# Fitting an antibody Fv to a strand surface of ribosomal protein bL21

This site on bacterial large ribosomal subunit protein bL21 posed a mixed chemical problem. Its strands placed arginines among leucines and valines, so a binder had to cover nonpolar surface while accommodating positive charge and exposed backbone.

Target sequence: MYAVAEIAGMQTQVSEGLRLRVPLLKGEAGAKVQFDKVLAIVDGADIRYGTPLLEGVSVEATIVLHGKGRKVICFKKKRRKGFVLKKGHRQNYTVLSVDKISA

Starting Fv: VH: QVQLVQSGGEVKKPGASVKVSCKASGYTFTDFPISWVRQAPGQGLEWMGWIYALKDETNYEQKFQGRVTMTTDTSTGTAYMELRSLTSDDTAVYYCARNAPFIEDPDKPGDLEVWGQGTTVTVSS VL: DIQLTQSPDSLAVSLGERATINCKSSQSLFNRKTDFNDLAWYQQKPGQPPKLLIYWASTRESGVPDRFSGSGSGTDFTLTISSLQAEDVAVYYCQQYYTDPSTFGGGTKVDIK

The predicted pose of the binder on its target:
């Protein structure tokens, strides 16, 4: 069974007991977090869709850690005075451990 | 609460077989692999293999290939490990443990998050 | 197969002092798919099953006291107990789950001096 929940503005597939990487969230490692914006629950062949959100459904998780993703080189050209600028970018993330999906 | 409860200890003669059960509760049984690990008296931990009911897959350590069979009963949430042709070298505590796969590498079992209490198997003449 | 070599085999540490346990892998445990090292540490007290302390080399499992920390990458890993308590008397094992067959280190017995 898994749920599709909105986490940090992104639709994310989550399952009870699994660990996953999501966009950076506020909170300390060990903190409990709850997500009420659940779009769907998928349990084998049984699919519950929200219109647009399922009522009475939430995802409870614990923050495991925060980290920085791999450095992504964004090639950006600024042609003033004849120079080229390379800019590195990292996407910060949070690892969650999903404790419970309350349906 | 996630819990693994194993069957009781057994005494066997050389050449016999043993089948240890591992009853899972508190989670969706088919979503996680179960590993089997044994520990001979005074010795370290030895991985035997895993079973993943969702994918109908097993993977055994080569040492046990041909002697071990791991199965599940998904209706009861129970994993089984059967070891055949026992010798005195098979005297050990046998543990089941739930793997913790990471969703970014879902086919890989992962670390062993939850352990059963262990089942002592003694092989003696 | 990946071999894990733990050192020392045993150590005695005074209460409140630091205990340091090393685990060396015969090959890198860095998982390029996840950017984590696939190494775990377990504590086993007499008559009990192992208990997970650390996974991904440095991530504490929920409920594990802050005095336990893991470090290292690639082939060299360390478990540190910053202030040994009486309840920390146990055997400690590292485990790689990078590739099957999964393997364990030989264990390190920690006692109070």
């Amino acid at each position: 069974m898994y749920a599709v929940a909105e986490i940090a503005g992104m639709q994310t597939q989550v399952s009870e007991g699994l660990r996953l990487r999501v966009p950076l969230l506020k909170g300390e490692a060990g903190a409990k977090v709850q997500f009420d914006k659940v779009l769907a629950i998928v349990d084998g062949a049984d699919i519950r869709y929200g219109t647009p959100l399922l009522e009475g459904v939430s995802v409870e998780a614990t923050i495991v850690l925060h980290g920085k993703g791999r450095k992504v080189i964004c090639f950006k050209k600024k042609r003033r005075k004849g120079f080229v600028l390379k800019k590195g970018h990292r996407q910060n993330y949070t690892v969650l451990s999903v404790d419970k999906i309350s349906a | 609460q996630v819990q693994l409860v194993q069957s009781g200890g057994e005494v066997k003669k050389p050449g016999a077989s043993v089948k240890v059960s591992c009853k899972a509760s508190g989670y969706t049984f088919t979503d996680f692999p179960i590993s089997w690990v044994r520990q001979a008296p005074g010795q370290g931990l030895e991985w035997m293999g895993w079973i993943y009911a969702l994918k109908d897959e097993t993977n055994y350590e080569q040492k046990f290939q041909g002697r071990v069979t791991m199965t599940t009963d998904t209706s009861t949430g129970t994993a089984y490990m059967e070891l055949r042709s026992l010798t005195s070298d098979d005297t050990a505590v046998y543990y089941c443990a739930r793997n913790a796969p990471f969703i970014e590498d879902p086919d890989k079992p992962g670390d062993l998050e939850v352990w059963g209490q262990g089942t002592t198997v003694t092989v003696s003449s | 197969d990946i071999q894990l070599t733990q050192s020392p085999d045993s150590l005695a540490v005074s209460l409140g002092e630091r205990a340091t346990i090393n685990c060396k892998s015969s090959q890198s445990l860095f998982n390029r798919k996840t950017d984590f090292n696939d190494l775990a540490w377990y504590q086993q007290k007499p008559g009990q099953p192992p208990k997970l302390l650390i996974y991904w080399a440095s991530t504490r499992e929920s409920g594990v006291p802050d005095r336990f920390s893991g470090s290292g990458s690639g082939t060299d890993f360390t478990l540190t107990i910053s202030s040994l308590q009486a309840e920390d008397v146990a055997v400690y094992y590292c485990q790689q789950y990078y590739t099957d067959p999964s393997t364990f280190g030989g264990g390190t017995k920690v006692d109070i001096k």

All structures were modelled, and the effect of each substitution was judged from computation, not measurement. HC and LC mark the binder's heavy and light chains, each numbered sequentially; residues without either prefix belong to the target.

In the starting model, HC Pro101 through HC Glu104 of CDR-H3 lay along the strand from Leu18 to Arg21. HC Asp111 and HC Glu113 formed salt bridges with Arg19, while HC Phe32, LC Tyr55 and LC Trp56 supplied aromatic contacts. Each mutant was compared with the template, the best design up to that point.

## 1. LC T59L

After LC T59L, the predicted affinity was lower. LC Thr59 in CDR-L2 had only grazed Val64 and Leu65. The mutant could not be placed reliably on the target, and such light contacts did not explain the loss.

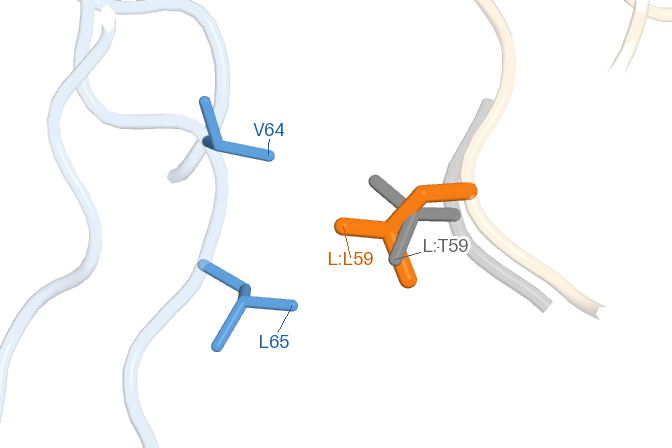
LC T59L near Val64 and Leu65, with the old side chain gray, the new one orange and target residues blue. These views use one predicted model apiece and draw its polar contacts as dashes; the discussion ignores those that don't recur across predictions.

## 2. LC D35G

With LC D35G, modelled association was disfavored relative to the template. LC Asp35 in CDR-L1 had rested against Arg70 and formed a salt bridge with it. No dependable binding mode emerged, perhaps because glycine removed the charge or loosened the loop.

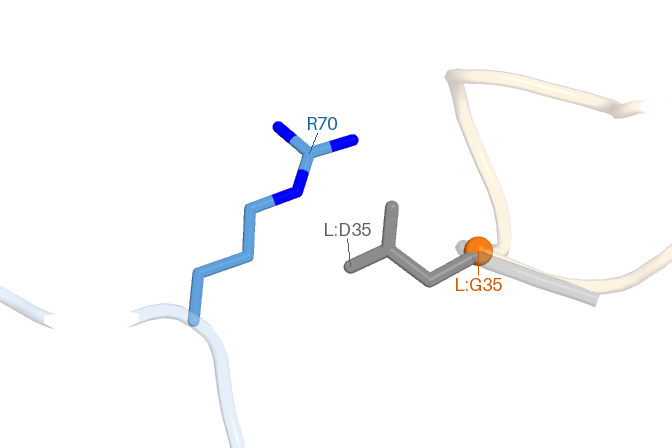
LC D35G near Arg70, overlaid on the template's pose.

## 3. HC F32V and LC R32D/F36D

HC F32V with LC R32D/F36D was predicted to be detrimental to binding. HC Phe32 had covered Gly17 and Leu18, LC Arg32 had made a backbone hydrogen bond to Arg70 despite their like charges, and LC Phe36 had brushed Arg21, Tyr93 and Val95. The mutant's placement was uncertain, and no single substitution could be blamed.

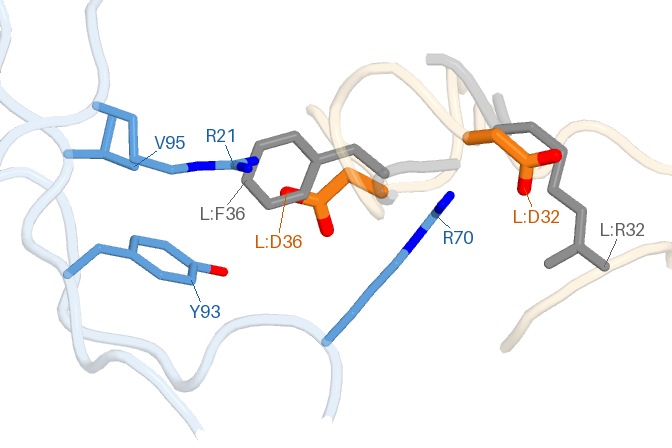
LC R32D/F36D on the template's pose, with Arg21, Arg70, Tyr93 and Val95.

## 4. HC D111P

After HC D111P, the computed affinity was higher, and this mutant became the template. The salt bridge from HC Asp111 to Arg19 disappeared, and proline made no lasting target contact. HC Ile103 shifted its packing from Leu20 to Leu18, and LC Trp56 came off Arg19. Proline may have favored a useful CDR-H3 shape, but the contacts alone did not explain the gain.

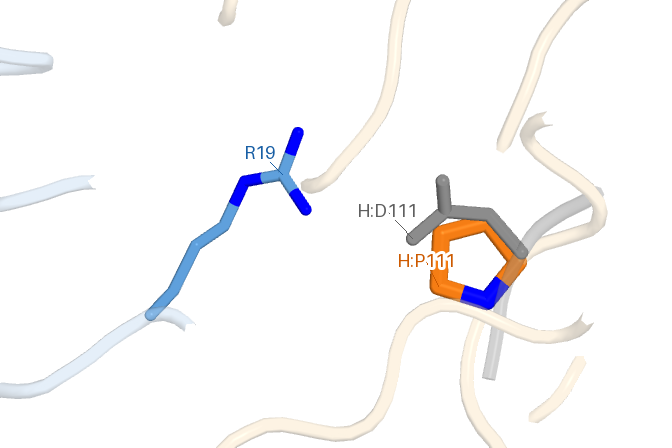
HC D111P beside Arg19.

## 5. HC F32H

For the binder carrying HC F32H, predicted association was strongly disfavored. HC Phe32 in CDR-H1 had lain over Gly17 and Leu18, and the histidine mutant found no well-defined orientation. Glycine leaves its backbone open to a flat ring, and the smaller, more polar imidazole probably covered it poorly.

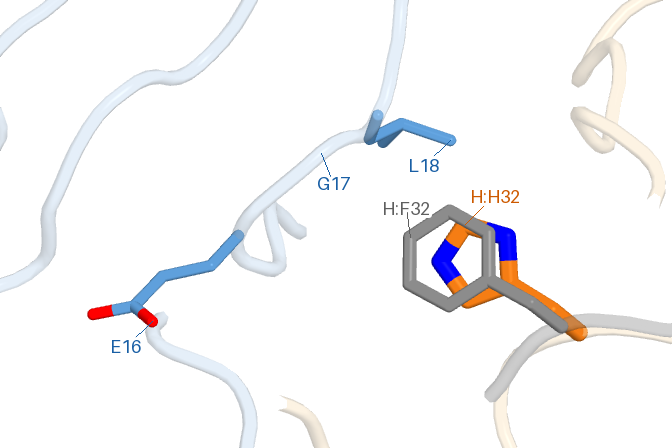
HC F32H with Glu16, Gly17 and Leu18.

## 6. LC T59D

For modelled binding, LC T59D was highly detrimental. In this template LC Thr59 sat against Leu65. The mutant gave no trustworthy complex, but a carboxylate beside leucine would plausibly lose hydration without compensation. Since leucine had also fared worse, threonine's small, uncharged side chain may have suited this spot.

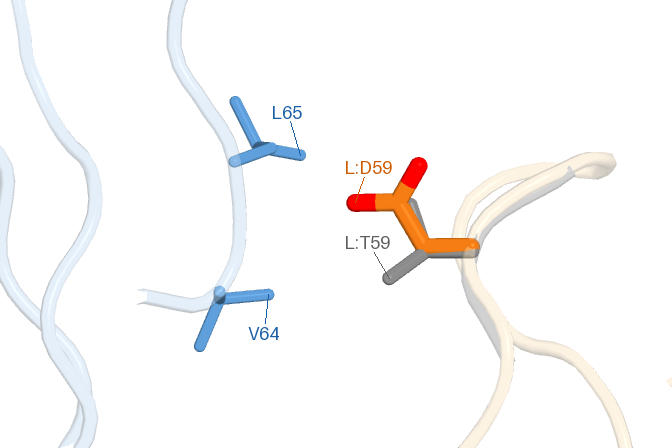
LC T59D near Val64 and Leu65, overlaid on the template's pose.

## 7. HC T28N/F32D/F102Y

After HC T28N/F32D/F102Y, the expected affinity was far lower. HC Thr28 had scarcely reached Met1, whereas HC Phe32 had covered Gly17 and Leu18, and HC Phe102 had lain against Arg19 and Leu20. The new interface could not be defined. Making both phenylalanine positions more polar was a plausible cause, though their effects were not separated.

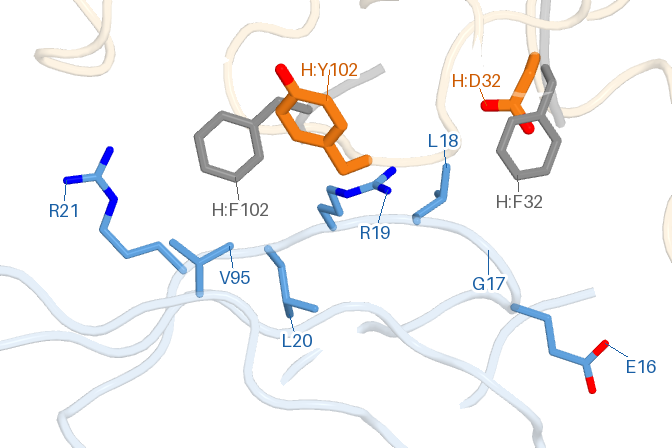
HC F32D/F102Y on the template's pose, with Glu16 through Arg21 and Val95.

## 8. LC W56K

With LC W56K, computed association was heavily disfavored relative to the template. LC Trp56 in CDR-L2 had spanned Leu65 and Val95, and the mutant lacked a reliable binding mode. Lysine presumably could not replace that broad nonpolar face, and it added positive charge near Arg19.

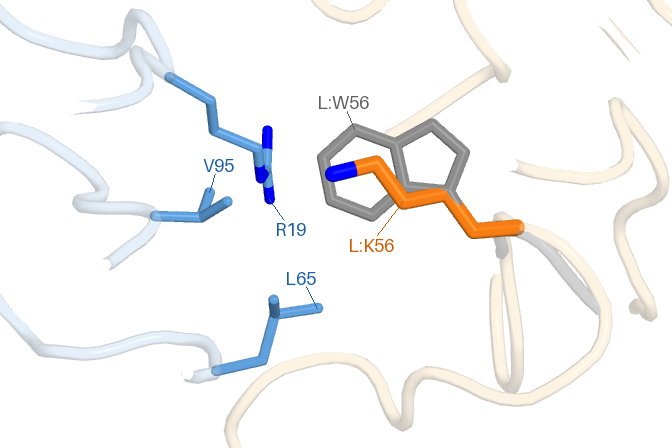
LC W56K on the template's pose, with Arg19, Leu65 and Val95.

## 9. HC I103K/G110Q/P111E

HC I103K/G110Q/P111E was highly beneficial for predicted binding, and all three substitutions were carried forward. HC Lys103 kept isoleucine's contact with Leu18 and its backbone-to-backbone hydrogen bond with Arg19. It also reached Leu20 and hydrogen-bonded to the backbone of Gln13, roles that suit a long aliphatic chain ending in an amine.

Where their predecessors had made no steady contact, HC Gln110 grazed Arg19 and HC Glu111 formed a salt bridge with it. Arg19 regained LC Trp56 packing but lost its bridges to HC Glu113 and LC Glu61, while HC Phe32 left Leu18. The gain could be credited only to the combination.

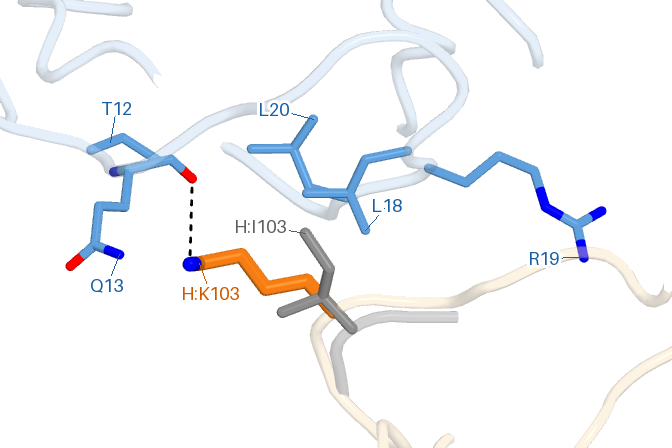
HC I103K with Thr12, Gln13, Leu18, Arg19 and Leu20.

## 10. HC P33H

After HC P33H, the modelled affinity was higher, making this mutant the template. Neither residue at this CDR-H1 position touched the target consistently, and LC Asp35 stopped packing against Arg70. The contacts did not account for the improvement, which may have been indirect.

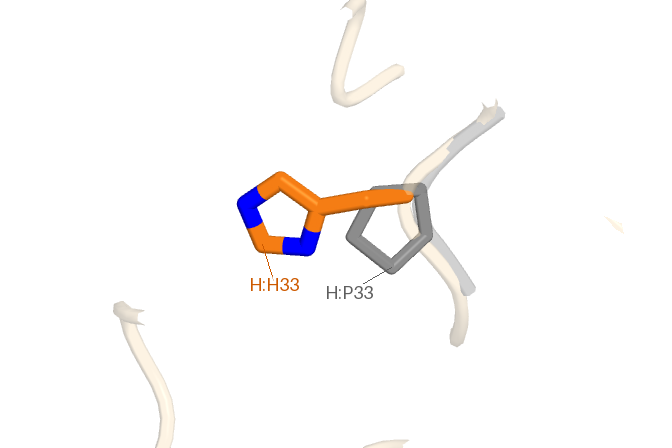
HC P33H, with no target residue close enough to draw.

## 11. HC F32W and LC D35G/F36I

For the binder carrying HC F32W and LC D35G/F36I, association was predicted to be strongly disfavored. HC Trp32 still covered Gly17, and LC Gly35 skimmed Arg21 as aspartate had. LC Phe36 had leaned on Leu65 and Tyr93, but isoleucine only brushed Arg21. HC Glu104 traded its Arg21 salt bridge for a hydrogen bond to that residue's backbone, and HC Thr28 bonded to the backbone of Met1. Poorer CDR-L1 packing may have contributed, but the cause was not isolated.

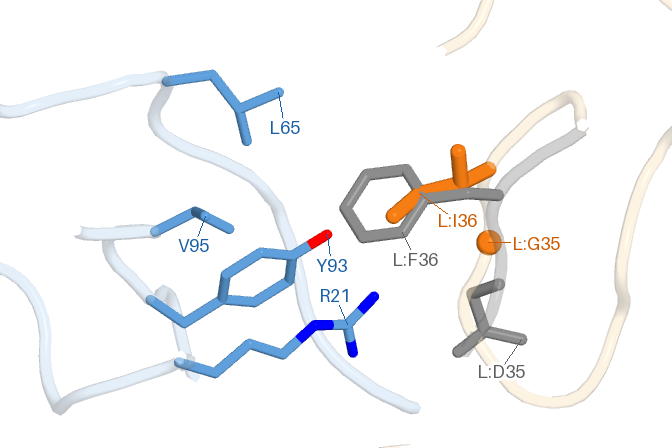
LC D35G/F36I with Arg21, Leu65, Tyr93 and Val95.

## 12. LC Y55R

LC Y55R was detrimental to computed binding. The framework residue LC Tyr55 had both packed against Arg19 and hydrogen-bonded to it. Arginine kept the packing but replaced the bond with a presumably repulsive like charge. Arg19 gained a bridge to HC Glu113 and lost LC Trp56, while Arg21 lost its bridge to HC Glu104. New contacts from LC Phe36 to Val95 and LC Thr59 to Leu65 did not compensate.

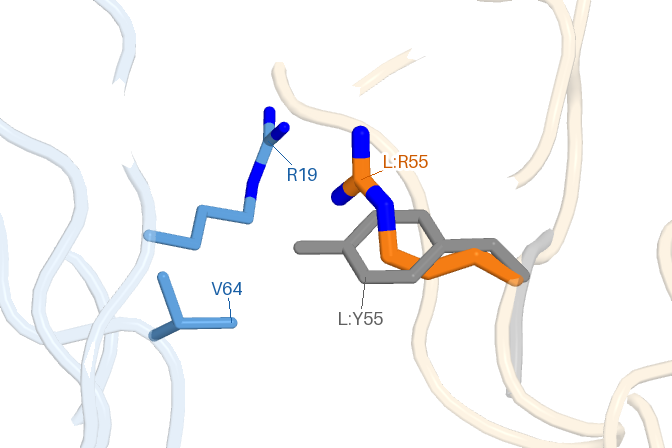
LC Y55R with Arg19 and Val64.

## 13. LC Y55D

After LC Y55D, the predicted affinity was lower. Aspartate replaced tyrosine's contacts with a salt bridge to Arg19, HC Pro101 gained a backbone hydrogen bond to the same arginine, and LC Phe36 reached Val95. Since both charges lost to tyrosine, its combination of a ring and a hydroxyl probably mattered more than charge pairing.

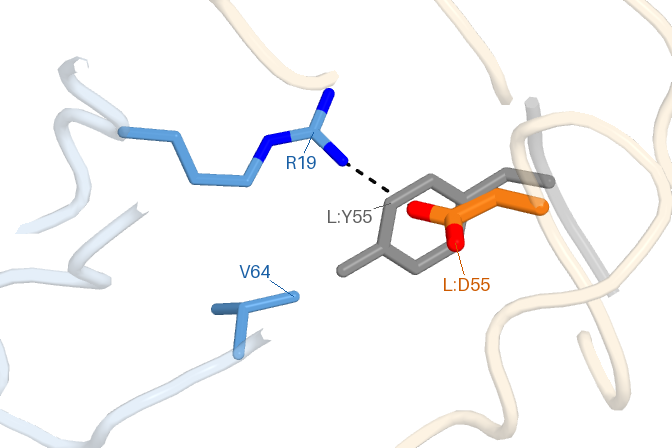
LC Y55D with Arg19 and Val64.

## 14. HC F32Y/E104F and LC F36S

With HC F32Y/E104F and LC F36S, modelled association was sharply disfavored. The substitutions altered the ring over Gly17, removed the acid paired with Arg21, and stripped the aromatic cover from Leu65 and Tyr93. No credible complex emerged, and the individual costs were unresolved.

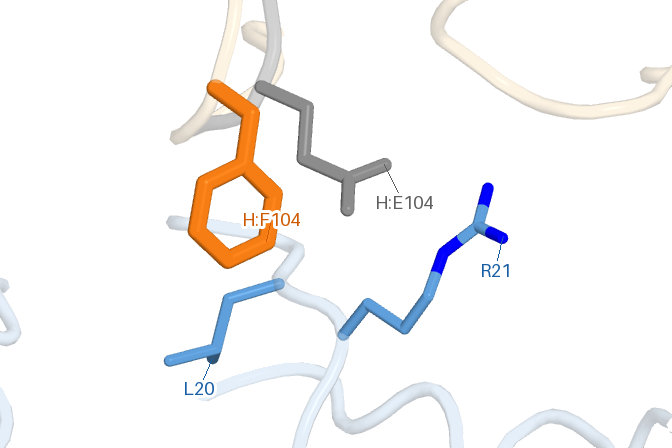
HC E104F near Leu20 and Arg21, overlaid on the template's pose.

## 15. HC F32Y

Alone, HC F32Y was detrimental to predicted binding, though less so than the preceding combination. Tyrosine hydrogen-bonded to the backbone of Glu16 but gave up phenylalanine's packing on Gly17. Satisfying the hydroxyl may have drawn the ring out of position.

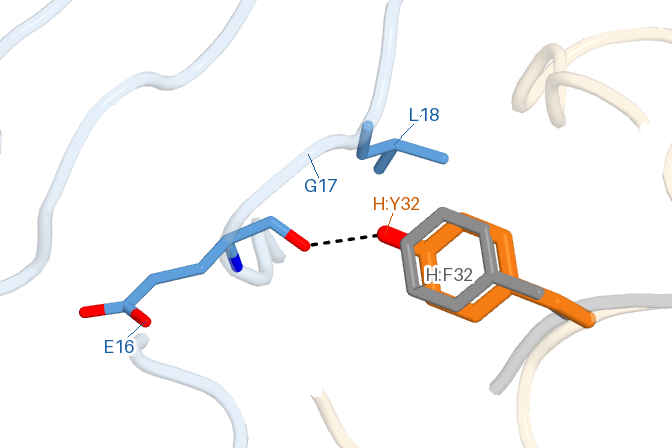
HC F32Y with Glu16, Gly17 and Leu18.

## 16. LC F36L

After LC F36L, the computed affinity was about the same, and the template was retained. Leucine lost the Tyr93 contact and only grazed Leu65, but HC Phe102 gained packing on Arg21 and Val95, possibly compensating. HC Glu104 again exchanged its salt bridge for a bond to the Arg21 backbone, suggesting that this bridge was not essential.

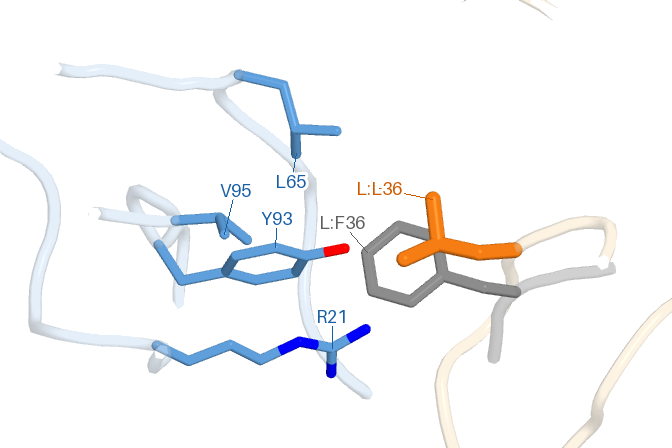
LC F36L with Arg21, Leu65, Tyr93 and Val95.

## 17. HC E104Y and LC Y55Q/W56E

For the binder carrying HC E104Y and LC Y55Q/W56E, predicted association was strongly disfavored. Gone were the acid facing Arg21 and the two rings that together covered Arg19, Leu65 and Val95. The mutant could not be positioned reliably. Lost aromatic packing would fit the earlier single substitutions, although its share here was unknown.

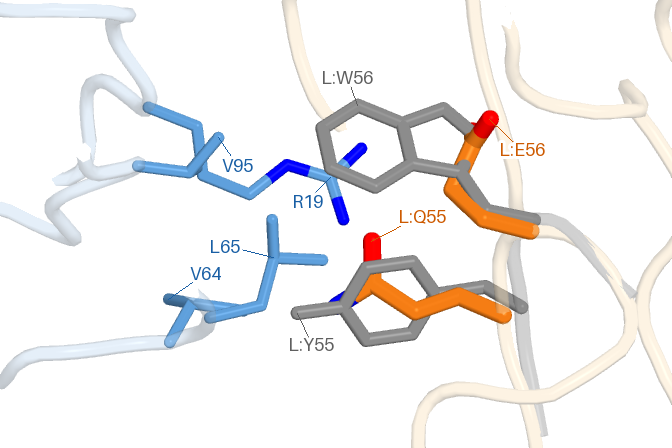
LC Y55Q/W56E on the template's pose, with Arg19, Val64, Leu65 and Val95.

## The resulting design and the target's preferences

The best design was mutant 10, which carried HC P33H/I103K/G110Q/D111E relative to the start. Its predicted binding was far better than the starting Fv's, with a confidently modelled interface.

Final Fv: VH: QVQLVQSGGEVKKPGASVKVSCKASGYTFTDFHISWVRQAPGQGLEWMGWIYALKDETNYEQKFQGRVTMTTDTSTGTAYMELRSLTSDDTAVYYCARNAPFKEDPDKPQELEVWGQGTTVTVSS VL: DIQLTQSPDSLAVSLGERATINCKSSQSLFNRKTDFNDLAWYQQKPGQPPKLLIYWASTRESGVPDRFSGSGSGTDFTLTISSLQAEDVAVYYCQQYYTDPSTFGGGTKVDIK

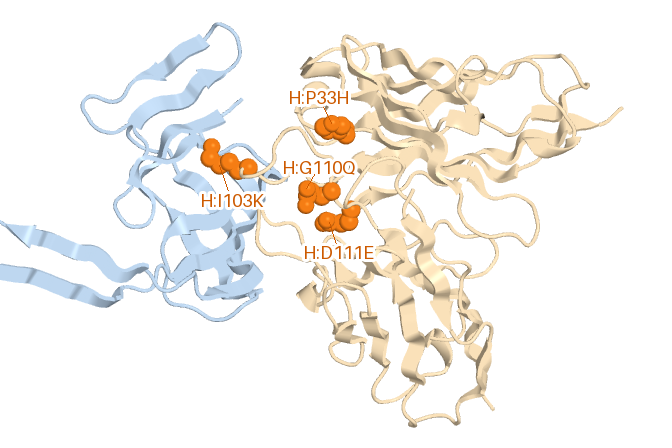
The final complex, with the target pale blue, the binder pale orange and side chains that differ from the start as orange spheres.

The predictions favored a CDR-H3 paired with the Arg19 backbone, with HC Pro101 and HC Phe102 covering the flanking leucines and HC Glu104 facing Arg21. Long polar side chains at HC Lys103, HC Gln110 and HC Glu111 were favored as a set, and HC His33 helped without a steady contact.

Around that loop, the models preferred phenylalanine at HC 32 over Gly17, tyrosine at LC 55 against Arg19, and tryptophan at LC 56 across Leu65 and Val95. LC 36 accepted phenylalanine or leucine, while LC Thr59 and LC Asp35 outperformed the replacements tried. The predictions argued against more polar rings at HC 32 and against trading interface aromatics for charged residues, even when the new charge complemented a target arginine.